# Reshaping an antibody Fv against a VapC toxin

The target was a VapC family toxin from a type II toxin-antitoxin system of Gracilinema caldarium.

Target sequence (residues unprefixed): MIIVLDASAGIEIGLGRENSQRYRETLEKATKIITSDLYKAEVTNVLWKYVKEKLLNKDEALQRLQYCLNLIDEFIDIADNNYESLIESIR

Starting Fv (heavy chain H:, light chain L:, each numbered sequentially): VH: QVQLQQSGAELVKPGASVKLSCTPSGFTSRRVKIQWVKQRPEQGLEWIGRINISNGNTKYDPKFQGKATITADTSSNTAYLQLSSLTSEDTAVYYCASGDPLQIDGPGLDYWGQGTTVTVSS VL: DIEMTQSPSSLGVSVGEKVTMSCKSSQNLNYGGFDTAEVAWYQQKPGQSPKLLIYWALLRASGVPDRFTGTGSGTDFTLTISSVKAEDLAVYYCQQKQKDYLTFGAGTKLELK

The two are predicted to dock like this:
């Protein structure tokens, strides 16, 4: 099973929010976890905001960033159109 | 315990090919990426490329295109490095390495194999 | 292609001395809006495999003594050993990662005076 993980779900997991456990259980069933190349920028921006708001220190944010990135097996380049074609094939 | 076990030393002639192996054990993630690194005698580390064992996806340093071929066998959970058209410049220790099993897409390589010495001599 | 330039190539030290070594990239390596980069540092002793010391330019790997400190961002990265021990005599390598491509520096050799 191939799963598409977006940044909001990645952040939910990376910050250990309310749905984190449920999402992790779903991801364990995947043979491949993919996302767009925008995922890195989106999760980074959220974690940066948490540092600026003093909800995380810089070291904690880097550890959370690393965790979010490690959820993904493959980043798909949006400019290549492969991402939309793959999403349609999954439904 | 996480380990990377490499195949034994190789003594080969110029122009031949050699195939080295790296077998991870103790990893819980099926998304293990294996990096290959070359180190010539008294020289620094050179990244060759990497493979994701589960799907065979590879990336190479351009300088090793045509010299190195990285493959994997999912049934034996083993990564391979094949070196072709061997010359004296290929005499080196070849390491396999990987990140933390749960942090495989990070900048650091936490686990290193013991290295395989390849000696190319006439 | 990203180059990683280490300096000095070798450095003579006495036990207890503070040492600093440098790694400079050919491109800005900062990750997103963070003032940090995907940079790692390794220690390699003769006849041994490399050992990870620092990742994300700043974070110590598990079991690494606190005398080892990574700093830097952008193009300039530094490894500092606050008080050298005899066991710290080794070659030190920096390494960058960009889109799954890795580049090592040429190394800094730390030796006894």
């Amino acid at each position: 099973m191939i799963i598409v993980l977006d940044a909001s779900a990645g952040i939910e997991i990376g910050l250990g929010r309310e749905n984190s456990q449920r999402y992790r259980e779903t991801l364990e069933k995947a043979t491949k976890i993919i996302t767009s190349d925008l995922y890195k920028a989106e999760v980074t921006n959220v974690l940066w905001k948490y540092v600026k708001e003093k909800l995380l220190n810089k070291d904690e944010a880097l550890q959370r960033l690393q965790y979010c990135l490690n959820l993904i097996d493959e980043f798909i380049d949006i400019a290549d159109n492969n991402y939309e074609s793959l999403i349609e094939s999954i439904r | 315990q996480v380990q990377l076990q490499q195949s034994g030393a190789e003594l080969v002639k110029p122009g031949a090919s050699v195939k080295l192996s790296c077998t991870p054990s103790g990893f819980t993630s099926r998304r293990v990426k294996i990096q290959w690194v070359k180190q010539r005698p008294e020289q620094g580390l050179e990244w060759i490329g990497r493979i994701n064992i589960s799907n065979g996806n590879t990336k190479y340093d351009p300088k090793f295109q045509g010299k190195a071929t990285i493959t994997a066998d999912t049934s034996s959970n083993t990564a391979y490095l094949q070196l072709s058209s061997l010359t004296s410049e290929d005499t080196a220790v070849y390491y396999c390495a990987s990140g933390d099993p749960l942090q495989i897409d990070g900048p650091g390589l936490d686990y290193w194999g013991q290295g395989t010495t390849v000696t190319v001599s006439s | 292609d990203i180059e990683m330039t280490q300096s000095p190539s070798s450095l003579g030290v006495s036990v207890g001395e503070k040492v600093t070594m440098s790694c400079k990239s050919s491109q800005n390596l900062n990750y997103g809006g963070f003032d940090t980069a995907e940079v790692a540092w390794y220690q390699q002793k003769p006849g041994q495999s490399p050992k990870l010391l620092i990742y994300w330019a700043l974070l110590r790997a598990s079991g690494v003594p606190d005398r080892f400190t990574g700093t830097g961002s952008g193009t300039d990265f530094t490894l500092t050993i606050s008080s050298v021990k005899a066991e710290d005599l080794a070659v030190y390598y920096c390494q960058q990662k960009q889109k799954d491509y890795l580049t090592f520096g040429a190394g800094t050799k730390l030796e006894l005076k």

All structures and binding effects here were predicted computationally, not measured at the bench.

## Heavy-chain loops near D73 and E28

H:K33R with H:G99H strengthened predicted binding. The lysine had only grazed D73, whereas the arginine formed a salt bridge with it and hydrogen-bonded to the backbone of N70 and I72. The histidine merely brushed N70, so the arginine's branched, donor-rich tip was probably the larger contributor. Both substitutions were kept.

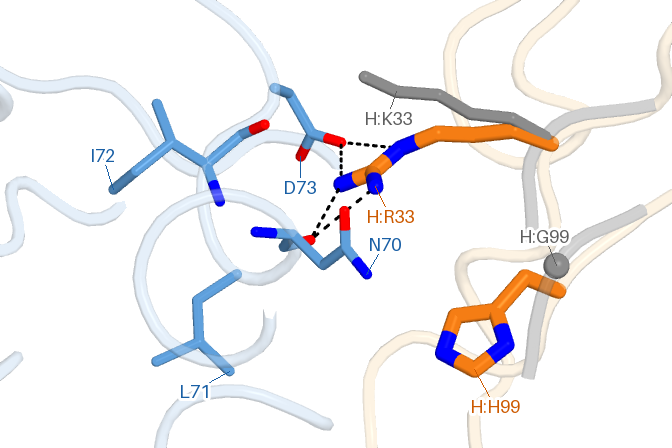
H:K33R and H:G99H near N70, I72 and D73, with the old binder overlaid on the new pose, old side chains gray, new ones orange and target residues blue. The close-ups each come from a single predicted structure, whose polar contacts are dashed; the description keeps to bonds found in a majority of the models.

H:N52R, H:P101M and H:L102Y left predicted binding about level with the best design so far. H:R52 replaced a hydrogen bond to D73 with a salt bridge, H:M101 settled against L71, and H:Y102 extended the leucine's E28 contact to R24, Y67 and L71. H:R31 lost its salt bridge to E28, perhaps offsetting these gains, and the mutant was set aside.

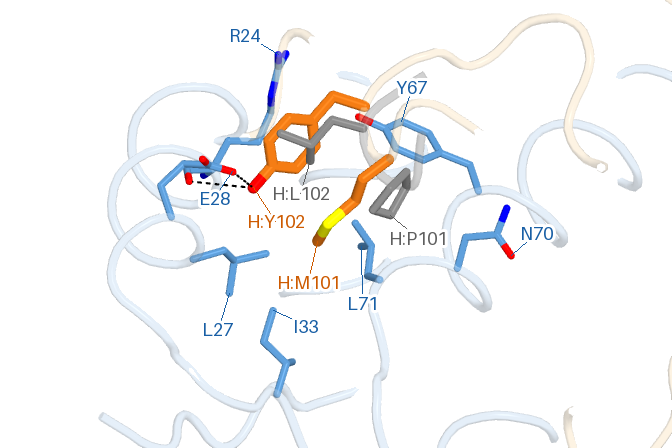
H:L102Y and H:P101M beside R24, E28, Y67 and L71.

H:P101L, H:L102G and L:Y31F made no appreciable difference to the calculation and were not retained. H:L101 gained contact with N70, while the glycine gave up E28. L:F31 lay against L65 and L69 as the tyrosine had, suggesting that the ring sufficed for that contact.

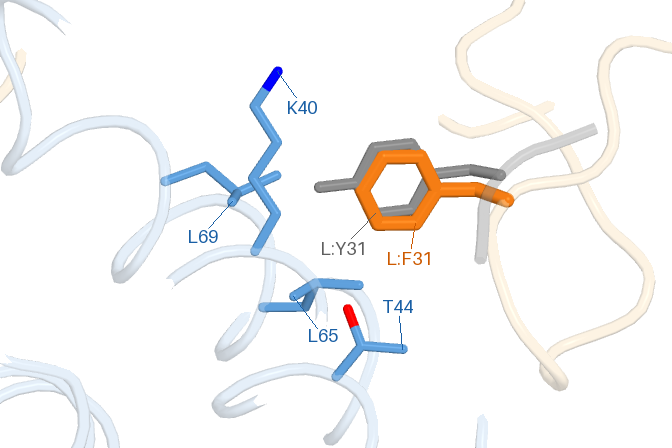
L:Y31F among K40, T44, L65 and L69.

## CDR-L1 and the heavy-chain rim

The calculation strongly disfavored H:S29R, L:Y31T and L:Y55M. The pose shifted, the serine's hydrogen bond to E28 disappeared, and L:T31 met K40 instead of L65 and L69. L:55 stayed marginal. Losing a polar anchor and an aromatic contact together may have unseated the Fv.

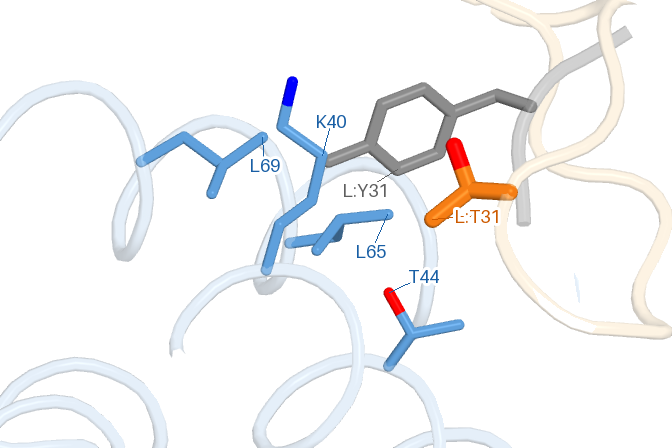
L:Y31T with K40, T44, L65 and L69.

With H:N52S, H:S54D and H:N55P, predicted binding was much weaker. The original residues had hydrogen-bonded to D73 and the backbone of T31, and their replacements did not. Serine was probably too short, and neither aspartate nor proline offers a side-chain donor.

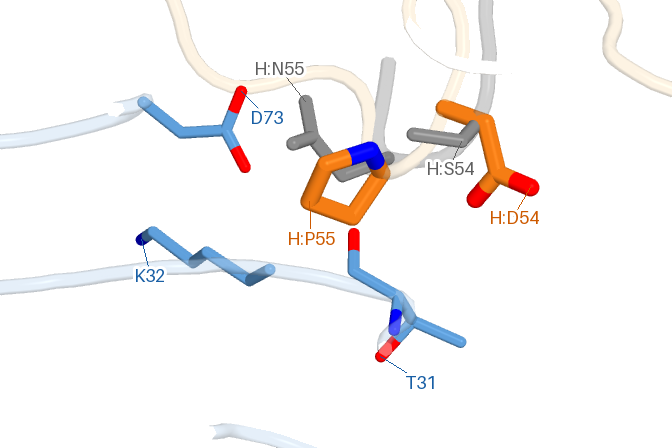
H:N55P and H:S54D near T31, K32 and D73.

L:Y31M plus L:E38T weakened predicted binding sharply. Methionine kept the L69 contact but lost L65, and threonine, shorter than glutamate, no longer hydrogen-bonded to Q66. Either loss could have mattered.

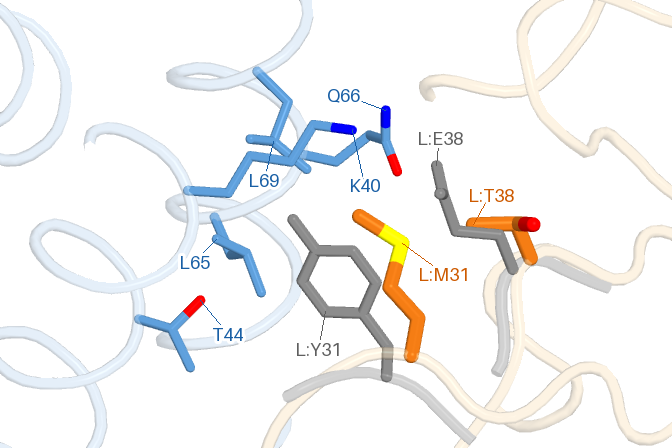
L:Y31M and L:E38T facing L65, Q66 and L69.

The H:P101D, L:G32R mutant was heavily disfavored by the calculation. The proline had skimmed Y67, N70 and L71, and the glycine had no consistent partner. The mutant could not be placed reliably, so contacts could not explain the result.

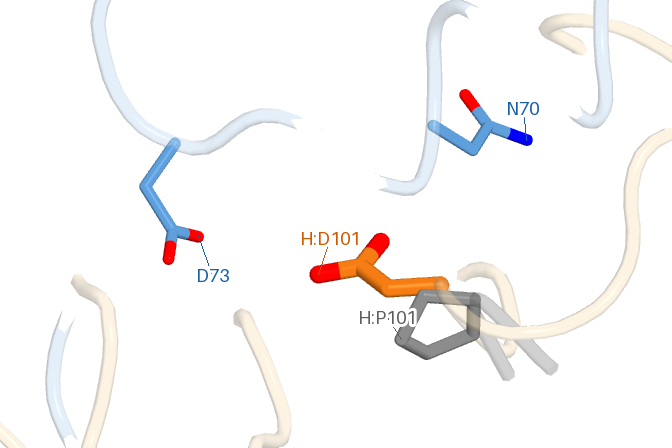
H:P101D near N70 and D73, superimposed on the earlier design's pose.

## Around K32 and K40

H:N57E, H:I104Y and L:Y31D gave stronger predicted binding and were carried forward. H:57, previously unengaged, formed a salt bridge with K32 despite the nearby like charge of E74. L:D31 traded L65 and L69 for a salt bridge with K40, which L:E38 also joined. H:Y104 kept Y67 but lost the isoleucine's contacts with Q63 and R64. Pairing the target's lysines with acids plausibly drove the gain.

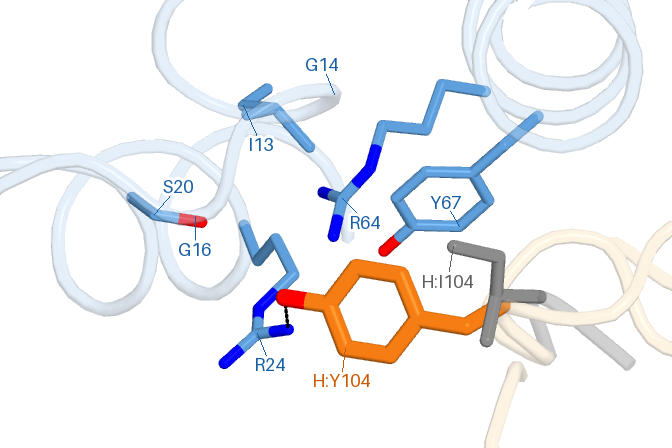
H:I104Y near R24, R64 and Y67.

## The D73 region and its flanks

Predicted binding fell steeply with H:R33L and L:F34W. Leucine abandoned the arginine's bonds to D73 and the neighboring backbone. Tryptophan covered the phenylalanine's hydrophobic patch around W48 and added V51, though the backbone bond to K58 went. The lost polar network was a likely cause, but the bulkier ring may have contributed.

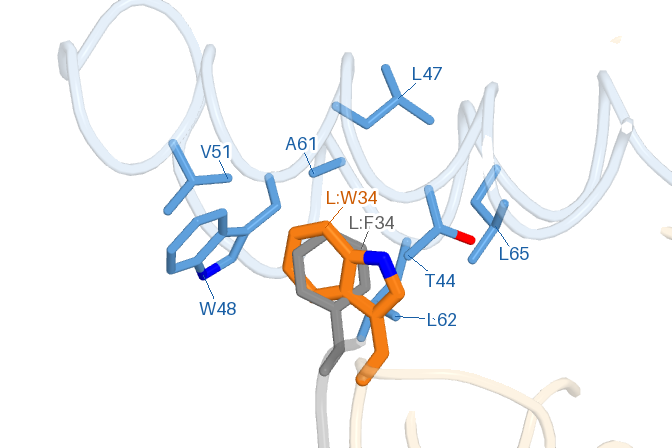
L:F34W against T44, W48, V51, L62 and L65.

H:R30I, H:N55D and H:L102D were strongly disfavored by the calculation. H:I30 touched T31, and H:D55 exchanged a T31 backbone bond for a salt bridge with K32. Meanwhile H:29, H:30 and H:102 all let go of E28. An aspartate replacing leucine near that glutamate may have been repelled.

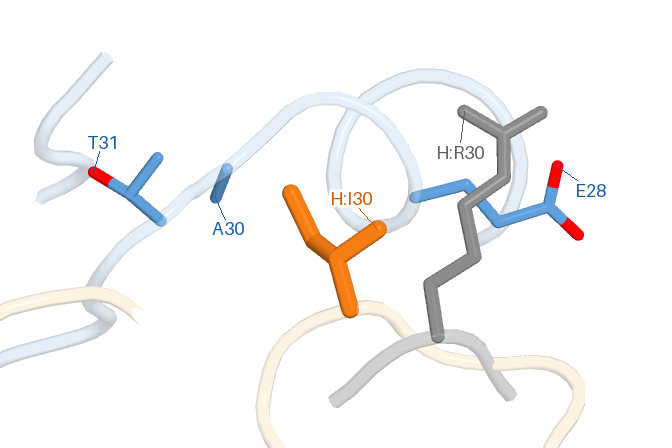
H:R30I beside E28, A30 and T31.

H:R33K with H:N52R made predicted binding weaker. H:R52 turned the asparagine's hydrogen bond to D73 into a salt bridge, but the lysine held neither D73 nor the N70 and I72 backbone. Since H:N52R had been tolerated in an earlier combination, positive charge alone seemed insufficient at H:33.

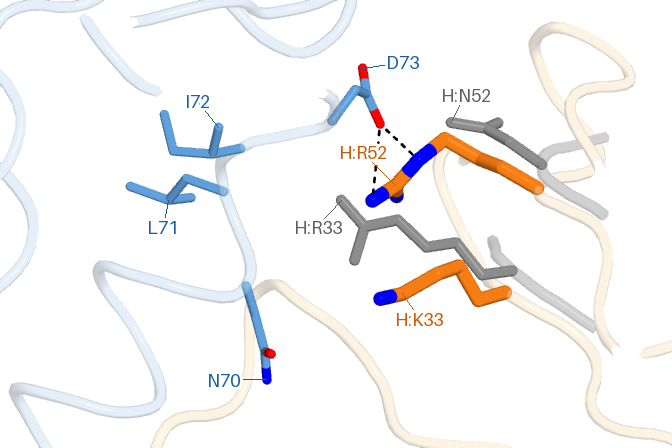
H:R33K and H:N52R around N70, I72 and D73.

Combining H:R33N, H:R50T and H:H99L produced far weaker predicted binding. Asparagine scarcely reached D73, and threonine removed H:R50's glancing contact with it. Leucine sat more closely against N70 than histidine had, apparently too little to replace the H:R33 network.

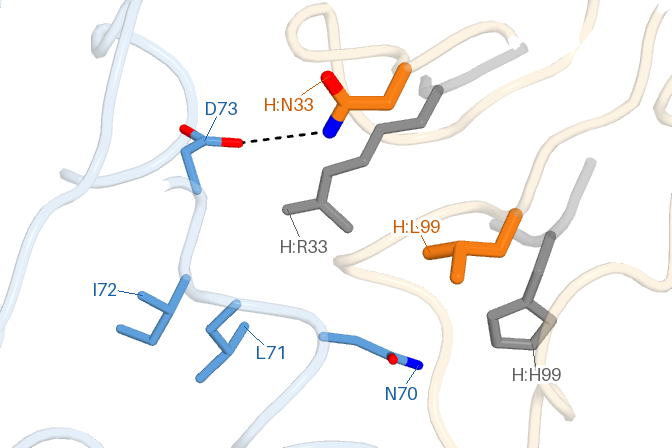
H:R33N and H:H99L alongside N70 to D73.

## The helical face around T44, W48 and L62

The calculation heavily disfavored L:F34W with L:L59S. Phenylalanine had nestled among T44, W48, L62 and their neighbors, and leucine had rested on D59 and L62. No dependable pose emerged to show why, although both mutants carrying L:W34 had now fared badly.

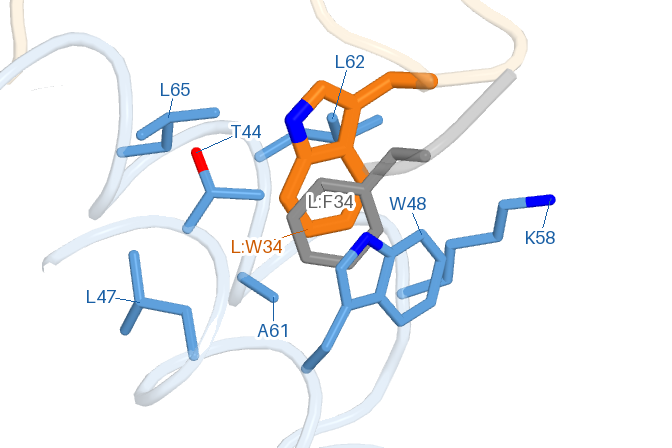
L:F34W near T44, W48, K58 and L62.

H:R50H and L:D31V greatly weakened predicted binding. Histidine lost a marginal D73 contact, and valine gave up the K40 salt bridge while only skimming K40 and T44. It offered neither aspartate's charge nor an aromatic ring's reach, which may explain part of the drop.

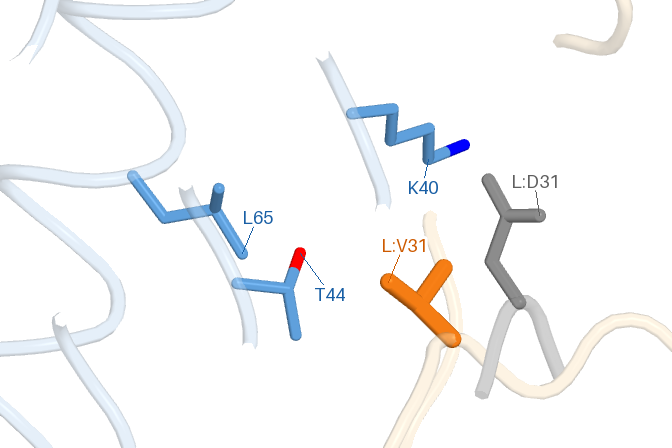
L:D31V beside K40, T44 and L65.

H:D105P, L:G32L and L:F34L were favored by the calculation, and this mutant became the best design so far. Proline rested against Q63, which aspartate had only brushed, and L:L32 reached K40 and A41 where glycine had offered nothing. L:L34 retained just T44 and W48 from the ring's broad footprint. The H:L102 backbone also gained hydrogen bonds to R24 and Y67, so proline may have helped organize CDR-H3.

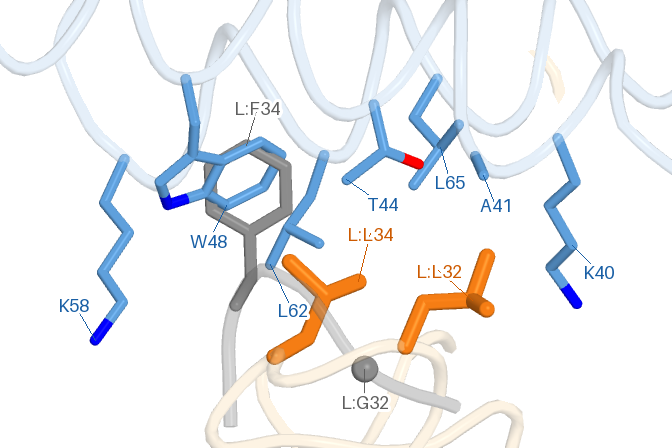
L:F34L and L:G32L against K40, A41, T44 and W48.

For H:R33Y, H:L102F and L:L34F, predicted binding was far weaker. These replaced the arginine at D73, the leucine against R24 and E28, and the leucine at T44 and W48. The modelled complex was too uncertain to interpret, but the result matched the other mutants that removed H:R33.

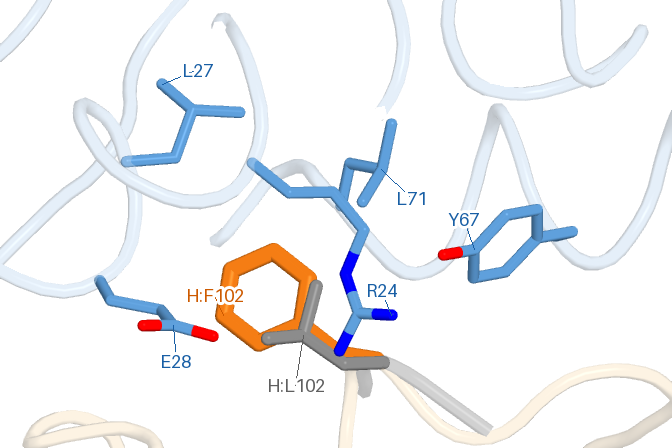
H:L102F near R24, E28, Y67 and L71.

L:D31Y and L:T36V strengthened predicted binding and were kept. Tyrosine surrendered the K40 salt bridge but still lay along that lysine, regained L65 and L69, and hydrogen-bonded to T44. Valine, a nonpolar counterpart of threonine, kept L62 and added W48. Fuller coverage of this face apparently outweighed the hydrogen bonds that H:S29 and H:R30 lost with E28.

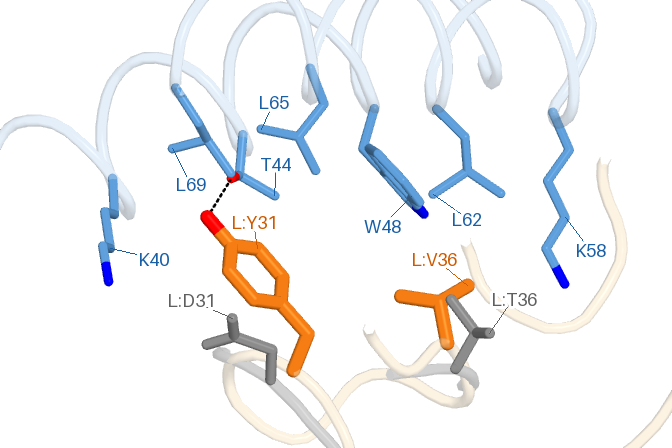
L:D31Y and L:T36V against K40, T44, W48, L62, L65 and L69.

## The whole interface

That mutant was the best overall, with much stronger predicted binding than the start and a confidently modelled interface. It carried H:K33R, H:N57E, H:G99H, H:I104Y, H:D105P, L:G32L, L:F34L and L:T36V, with L:31 back at tyrosine.

Final Fv: VH: QVQLQQSGAELVKPGASVKLSCTPSGFTSRRVRIQWVKQRPEQGLEWIGRINISNGETKYDPKFQGKATITADTSSNTAYLQLSSLTSEDTAVYYCASHDPLQYPGPGLDYWGQGTTVTVSS VL: DIEMTQSPSSLGVSVGEKVTMSCKSSQNLNYLGLDVAEVAWYQQKPGQSPKLLIYWALLRASGVPDRFTGTGSGTDFTLTISSVKAEDLAVYYCQQKQKDYLTFGAGTKLELK

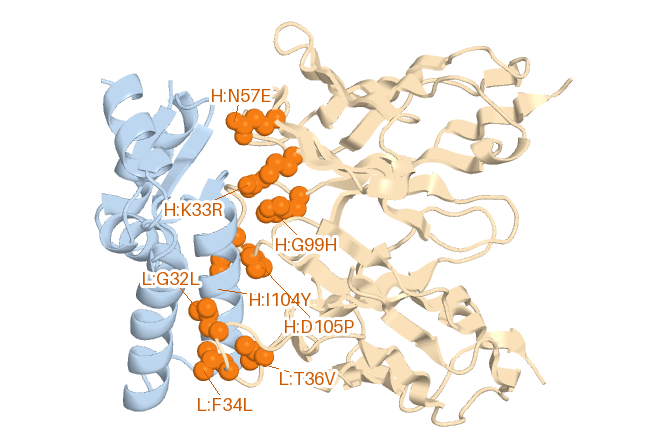
The final complex, with the target pale blue, the binder pale orange and side chains that differ from the start as orange spheres.

Because substitutions always came in groups, preferences at single positions remained inferences. On the heavy chain, the predictions favored precise polar contacts: arginine at H:33 for D73 and the adjacent backbone, supported by H:R31 and H:N52, with hydrogen-bonding side chains at H:54 and H:55 for T31 and an acid at H:57 for K32. In CDR-H3, the favored combination put H:H99 at N70, H:L102 by E28 and H:Y104 along Q63, R64 and Y67, followed by proline.

On the light chain, they favored hydrophobic coverage of T44, W48, L62, L65 and L69, using aliphatic residues at L:32, L:34, L:36 and L:59 alongside L:W56. L:31 did well with either an aromatic ring reaching the target's leucines or an aspartate pairing with K40. The predictions disfavored combinations that replaced H:R33, stripped the CDR-H2 hydrogen bonds, put aspartate at H:101 or H:102, enlarged L:34 to tryptophan, or placed threonine, methionine or valine at L:31.